User: A tyrosine near the C terminus of my target, a putative phosphopantetheinyl transferase, touches a helix, a loop and both strands of my minibinder. What does the site around it want?

Target: MPIAIQEKIQRYKNWEDAHTSLVGKLLLIQGLKDIGLPTIDLSILKYNQYGRPYISKKIDFNISHTQTLVMCAINTNGDVGIDVEKINPIDKTDFYDCWTPKETEVIYKDTTDYYTFYNYWTKKEALVKAIGDGLNIPLKNIEISGSQATVVNHGKWYLKEISLSEKYTAHIATKEPYNSPIVLIQKHYL

Starting binder: MREVPRVLRERYRDENGNLKAPLMIVYAVFYDPDGPSFEEIIENLIEEAETGEPDGSEETVTII

The predicted pose of the binder on its target:
């Protein structure tokens, strides 16, 4: 493939990523205003030693996006991670090292089942983002059990599926059991 | 008035305006290639942040 074509494709992906990133930040600003913490320039943001942005000990947020969907979660009760993926055919064999043996059995039982792959993937990615303690948590060190997970050296965490449509999988992860309501806001621009 | 501030005021805030209990808010924006561009969505989000009134957006609120 000619280099000029490769560079054009990469610039389009960069443009798309920049726009979805900006939408995510604007959703954060709107959400902070909605919960009573208005800000114009996100000047209240702090960063941990790994560069993960956060607000305070009690109020956390996380952003995830695909090319067609941007999500922002704000938790008023501690840490939060969110991950969303559009379900697409992929070569699942590239990911064998991500799963426990039990998870491998379920994920690879049907070679055409991509939903189960992304279901587990978004659970683990949401957990990694919620922990925010470096990039080197091997995914096979995360054991998913229903709506809970045990993470080596990070203890027990909790998961909740966000049902949007059959095209996506999305999960949030929290350190504490989440028994409070989740207010899901879907925005459509006409 | 936007639906979310109204729902929070009616269901989740006390008489002093404080949240009664912890809650989580999750926003989702869908990009439709047949709809407004990302630039138009960004302009609308900025205007909503400045005015507090929806402008061209429809919010669907679900409690889960």
């Amino acid at each position: 493939m000619p280099i000029a074509i490769q560079e054009k494709i990469q610039r389009y992906k960069n443009w798309e990523d920049a726009h979805t990133s900006l939408v995510g930040k604007l959703l954060l600003i709107q959400g902070l205003k909605d919960i009573g913490l208005p800000t114009i320039d996100l000047s209240i943001l702090k960063y941990n030693q790994y560069g993960r942005p956060y607000i305070s000990k009690k109020i956390d947020f996380n952003i995830s996006h695909t090319q067609t969907l941007v999500m922002c979660a704000i938790n008023t009760n501690g840490d939060v991670g969110i991950d969303v993926e559009k379900i697409n055919p992929i070569d699942k064999t590239d990911f064998y090292d991500c799963w426990t043996p039990k998870e491998t059995e379920v994920i690879y039982k049907d070679t055409t089942d991509y939903y189960t792959f992304y279901n587990y993937w978004t659970k683990k990615e949401a957990l990694v983002k919620a922990i925010g303690d470096g990039l080197n948590i091997p995914l096979k060190n995360i054991e998913i059990s229903g709506s809970q997970a045990t993470v080596v050296n990070h203890g027990k965490w909790y998961l909740k599926e966000i049902s949007l449509s059959e095209k996506y999988t999305a999960h949030i992860a929290t350190k504490e059991p989440y028994n409070s309501p989740i207010v899901l806001i879907q925005k459509h621009y006409l | 008035m936007r639906e979310v501030p109204r729902v929070l005021r009616e269901r989740y805030r006390d008489e002093n305006g404080n949240l009664k209990a912890p809650l989580m808010i999750v926003y989702a924006v869908f990009y439709d290639p047949d709809g407004p561009s990302f630039e138009e969505i960004i302009e609308n989000l900025i205007e909503e942040a400045e005015t507090g009134e929806p402008d061209g957006s429809e919010e669907t609120v679900t409690i889960i």

Model: That is the target's Y189, at the end of a strand that pairs with the binder's strands. Every structure and binding change here is computed rather than measured. Each mutant is compared with the working design, the best so far.

User: Is binding lower or higher after I41->W?

Model: Lower, by prediction. In the binder's second helix, I41 rests on the target's Y189. Tryptophan also reaches target V23, but binder V29 and F30 lose contacts, suggesting that the bulky ring disturbs its neighbours.

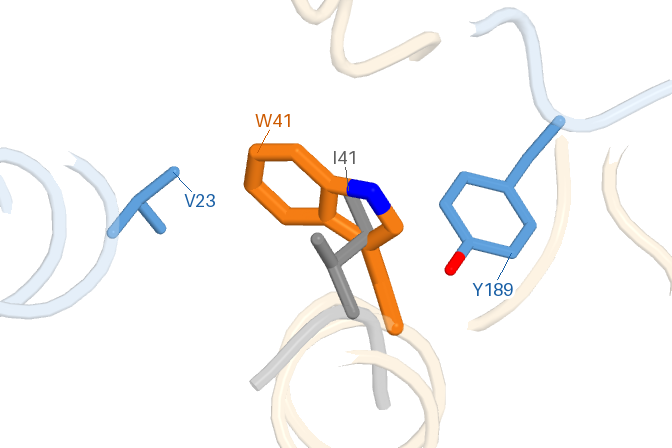
I41->W beside V23 and Y189, with the old side chain gray, the new one orange and target residues blue. These views use one predicted model apiece and draw its polar contacts as dashes; a bond that most other predictions lack is treated as absent in the text.

User: Consider Y27->R with I63->L. Do they raise, lower or preserve binding?

Model: They lower predicted binding. On the first strand, arginine replaces tyrosine's hydrogen bond to target D34 with a salt bridge but loses target G31. On the second, leucine keeps target V183 and loses P181. Either packing loss could be responsible.

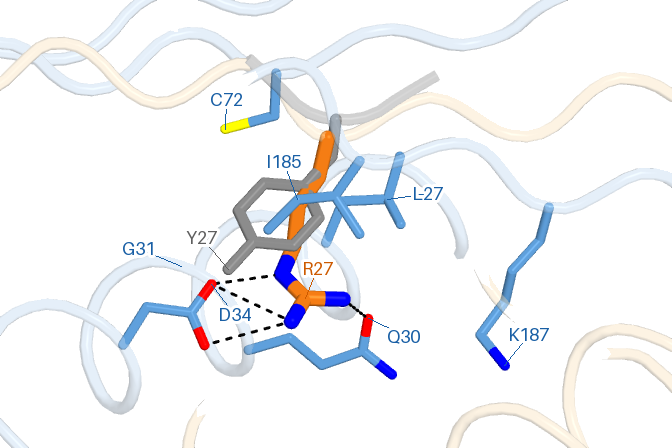
Y27->R among target L27, Q30, G31, D34 and I185.

User: In which direction does P5->Q push binding?

Model: Upward in the model, so it joins the working design. Both residues only graze target D34 from the first helix. Binder M24 gains a backbone hydrogen bond to target P181 while other contacts disappear, leaving no clear explanation.

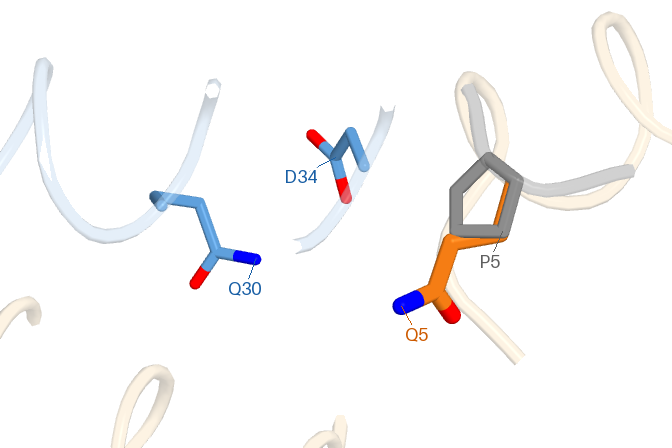
P5->Q near target Q30 and D34.

User: Does E39->D with I46->L tighten or loosen the modelled complex?

Model: It loosens the modelled complex. In the second helix, the shorter aspartate loses glutamate's faint touch on target W15 and H19, while leucine still meets target L26. Binder I42 also leaves H19, so the helix may sit less snugly.

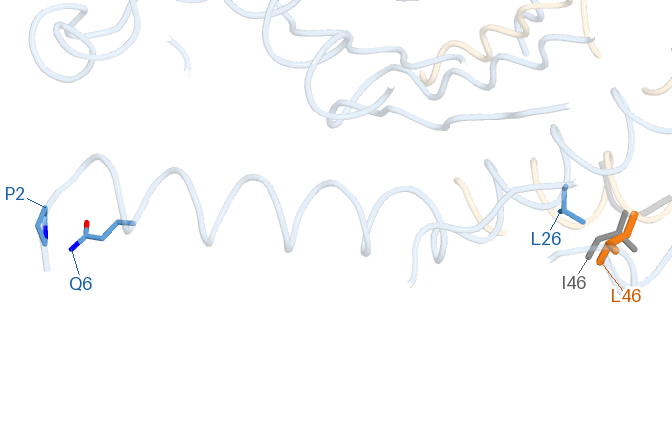
I46->L with target P2, Q6 and L26.

User: Would P22->I with Y27->E make a stronger or weaker candidate?

Model: Far weaker, the prediction says. Loop residue 22 moves from target N77 to T76 and V183. Residue 27 abandons target L27, G31 and D34 and takes the backbone partners of binder A28. The strand appears to slip by one residue, though neither mutation can be blamed alone.

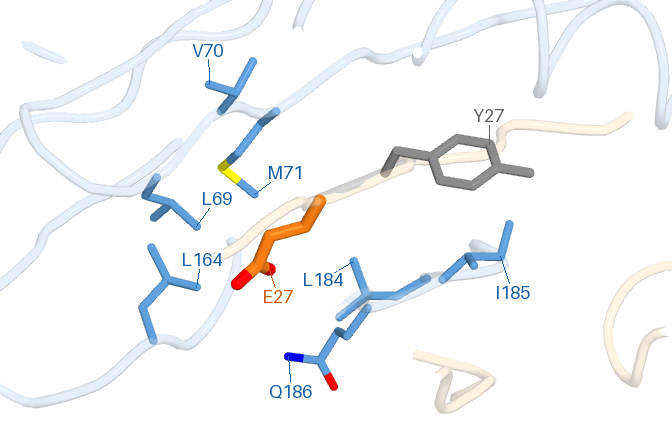
Y27->E with target L69, M71, I185 and Q186.

User: I'm thinking about E58->Q with E59->I. Worth it?

Model: Probably not; binding is predicted to fall. On the second strand, residue 58 keeps its contacts, but isoleucine cannot replace E59's salt bridge to target K187. Binder R2 also loses its bridge to target D34, so lost charge pairing is a plausible cause.

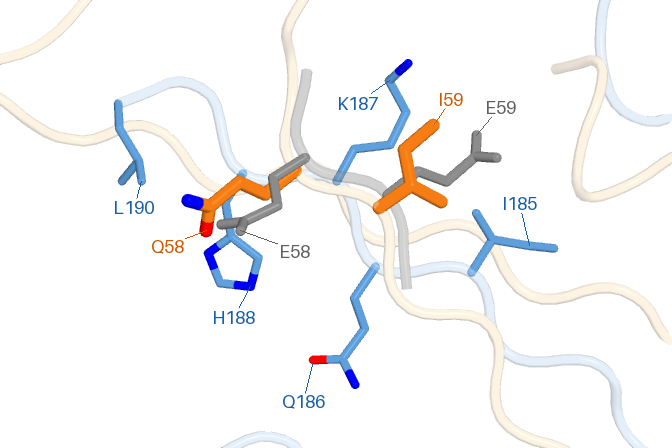
E58->Q and E59->I beside target I185, K187, H188 and L190.

User: Is binding lower or higher after N44->E?

Model: Neither; it is predicted to be essentially the same, so N44 stays. Both side chains lie against target Y189 from the second helix, and the added charge finds no partner.

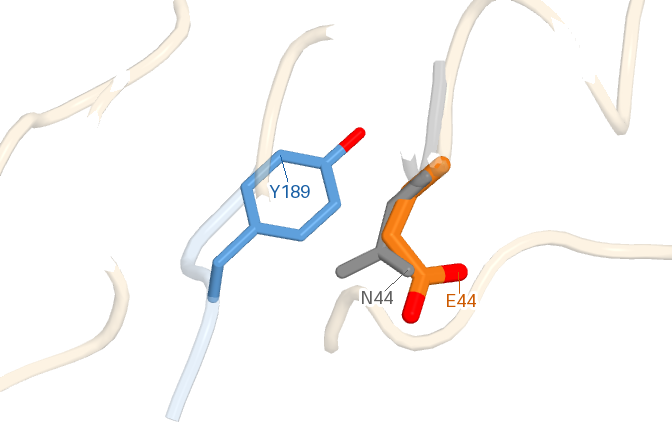
N44->E beside target Y189.

User: Does A28->K raise, lower or preserve binding?

Model: It preserves computed binding and is not kept. Lysine retains alanine's strand pairing and contact with target M71, adding L164 and a hydrogen bond to Q186. Binder F30 loses those same two partners, so the changes may cancel.

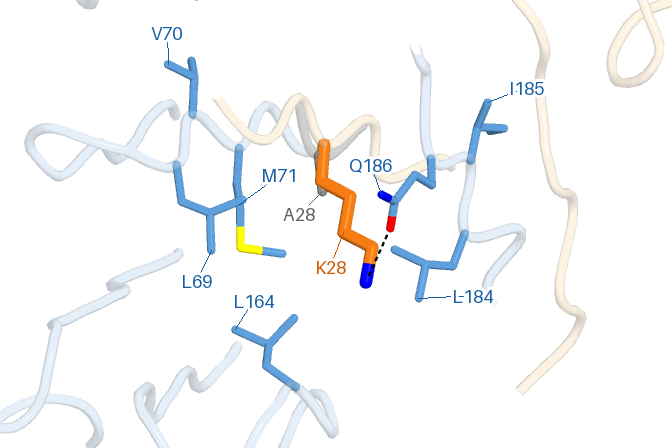
A28->K among target M71, L164 and Q186.

User: Which way do R2->E and E48->Y push binding?

Model: Downward, by prediction. Binder R2, in the opening loop, pairs with target D34, and E48, in the second helix, with target K187. Both salt bridges vanish: E2 has no lasting contact and Y48 leans on target Q30. Complementary charges seem useful here.

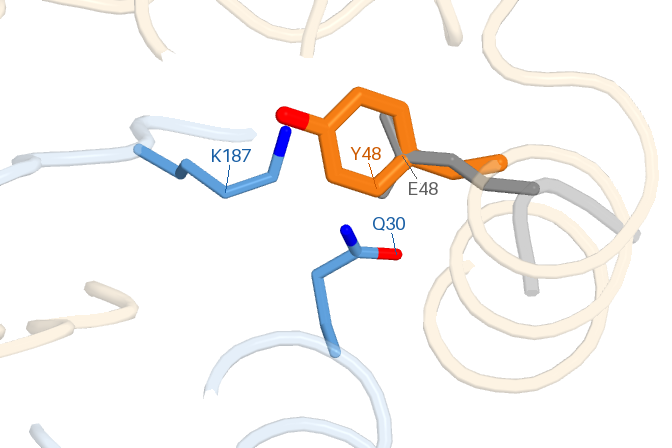
E48->Y with target Q30 and K187.

User: Does Y12->F tighten or loosen the complex?

Model: Neither; modelled binding is about the same, and Y12 remains. This first-helix ring touches target P181 either way, and phenylalanine adds V183. The hydroxyl appears dispensable.

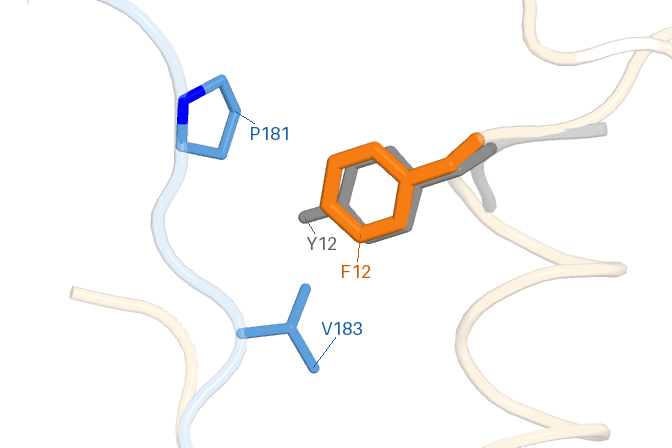
Y12->F beside target P181 and V183.

User: Would a mutant with M24->V and V29->F be stronger or weaker?

Model: Weaker, judging by the model. Both sit on the first strand. Long, flexible methionine reaches target V80, I172 and Y178, all of which valine misses. Phenylalanine keeps V29's partners. Lost reach is a reasonable explanation, though crowding by the ring is also possible.

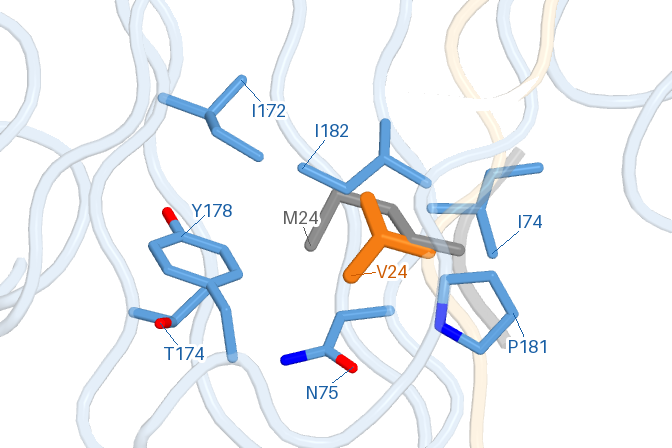
M24->V among target N75, I172, Y178 and I182.

User: Is F38->S with S57->D worth it?

Model: Probably not; a large fall in binding is predicted. In the second helix, F38 covers target W15, H19 and T20, whereas serine touches only H19. On the second strand, aspartate loses S57's hydrogen bond and packing with target K187, despite its opposite charge. This mutant cannot separate the two effects.

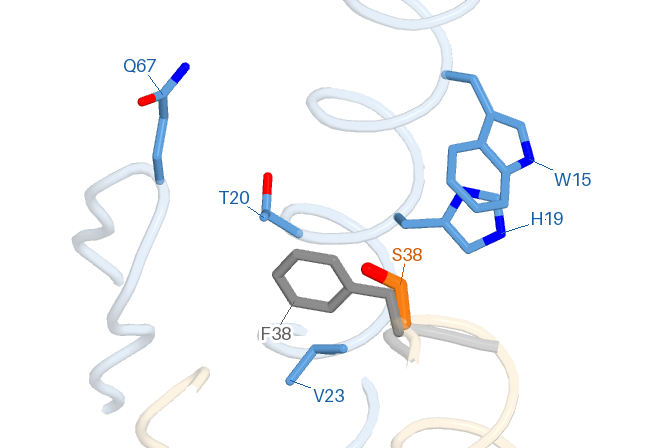
F38->S near target W15, H19 and T20.

User: Is binding lower or higher after V26->I and A49->I?

Model: Higher in the prediction, and both enter the working design. On the first strand, I26 keeps target A73 and L184 and adds I162 and I182. In the second helix, I49 keeps the backbone hydrogen bond to target K33 and newly meets target L26, I29 and Q30. Each may fill spare room with nonpolar surface, but their shares are unknown.

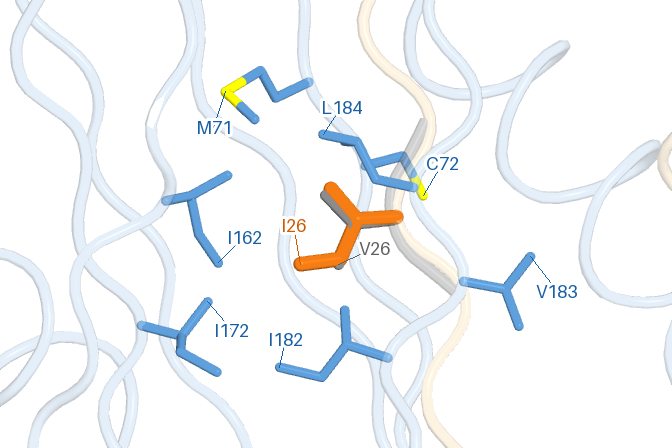
V26->I among target I162, I182 and L184.

User: Consider F38->N. Does it raise, lower or preserve binding?

Model: It preserves predicted binding, and F38 stays. Like serine, asparagine keeps target H19 and loses W15 and T20. The ring therefore seems unnecessary, hinting that the earlier large fall involves S57->D or the combination, although the working design now differs.

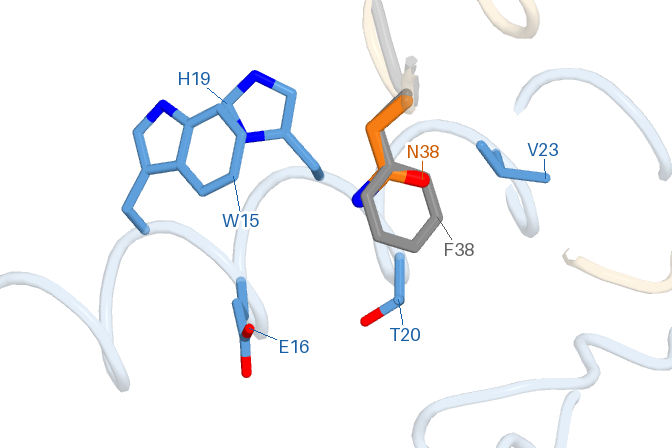
F38->N near target W15, H19 and T20.

User: Where do I26->W and T60->L push binding?

Model: Steeply downward in the model. The binder shifts, and residue 26 leaves its pocket for target L27, G31 and D34, formerly partners of binder Y27. On the second strand, residue 60 keeps its backbone bond to target Q186. Tryptophan may be too large for the original pocket, though it is not tested alone.

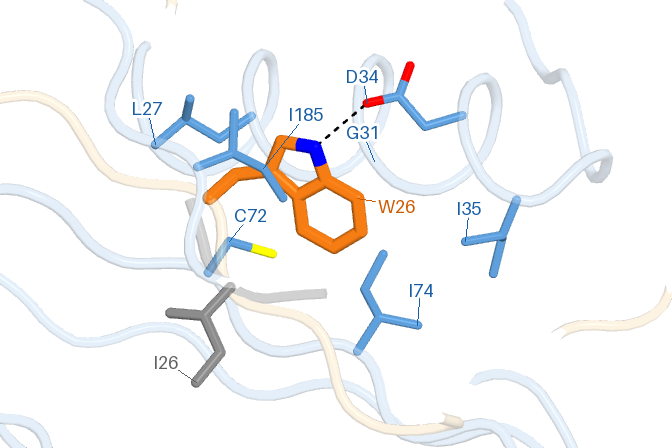
I26->W among target L27, G31, D34 and I35.

User: Does I42->Y tighten or loosen the complex?

Model: Neither, as modelled, so I42 is retained. From the second helix, tyrosine still covers target L22, V23 and L26, losing only H19. This nonpolar patch apparently accepts either shape.

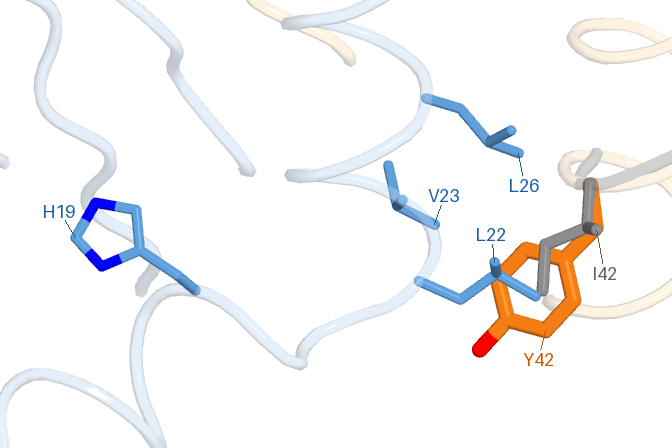
I42->Y beside target H19, L22, V23 and L26.

User: Would E48->A with E59->N be a stronger or weaker candidate?

Model: It is expected to be weaker. Both glutamates form salt bridges with target K187. Alanine merely brushes target Q30, and asparagine offers K187 only a neutral hydrogen bond. Binder R2 also loses its bridge to target D34, again suggesting that charge pairing matters.

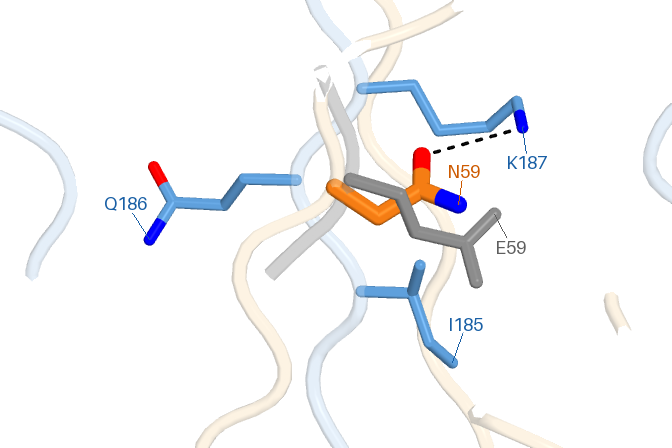
E59->N beside target I185, Q186 and K187.

User: What about R13->M with D55->V? Worth it?

Model: Probably, yes. A gain in binding is predicted, and both loop mutations are kept. Methionine trades arginine's hydrogen bond to the target's D34 backbone for packing on I35. Valine gives up a salt bridge to target K187 and a hydrogen bond to Y189. Binder L19 and I25 gain contacts, so better packing may outweigh the polar losses, with neither mutation isolated.

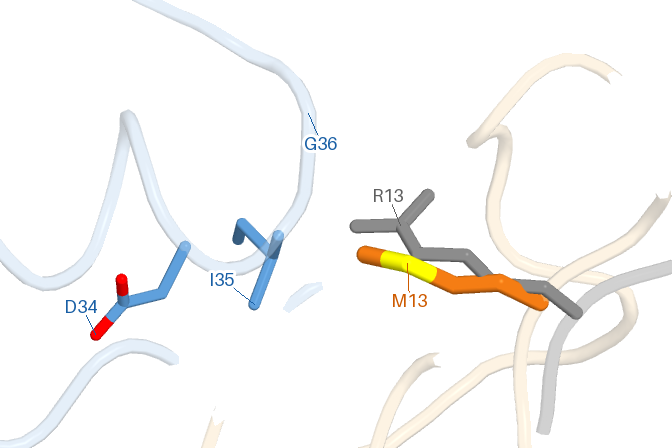
R13->M beside target D34, I35 and G36.

User: Which design ranks best overall?

Model: The one carrying P5->Q, R13->M, V26->I, A49->I and D55->V. It is predicted to bind far better than the start, with a confidently modelled interface.

Final binder: MREVQRVLRERYMDENGNLKAPLMIIYAVFYDPDGPSFEEIIENLIEEIETGEPVGSEETVTII

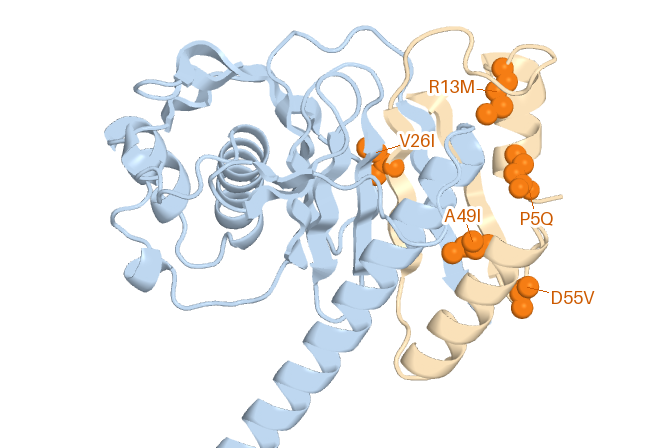
The whole final complex, with the target pale blue, the binder pale orange and side chains that differ from the start as orange spheres.

User: So what does this target want from a binder?

Model: The predictions favor two binder strands paired backbone to backbone with the target, carrying side chains sized to fit. That means long, nonpolar methionine at 24, isoleucine at 26, and tyrosine at 27, which both packs and hydrogen bonds to target D34.

Around them, they favor nonpolar binder residues at 42, 46 and 49 against the target helix bearing L26, isoleucine at 41 against target Y189, and methionine at 13 on target I35, together with valine at 55. They also favor keeping binder R2 opposite target D34, E48 and E59 around target K187, and serine at 57. Glutamine at 5 helps for unclear reasons, while binder positions 12, 28, 38, 42 and 44 each tolerate a substitution without gain.

The predictions argue against tryptophan at 41 and, from paired mutations only, against shortening residue 24 or stripping the charges at 2, 48 and 59. They especially disfavor changes that move the first strand out of register, as in the mutants containing Y27->E or I26->W.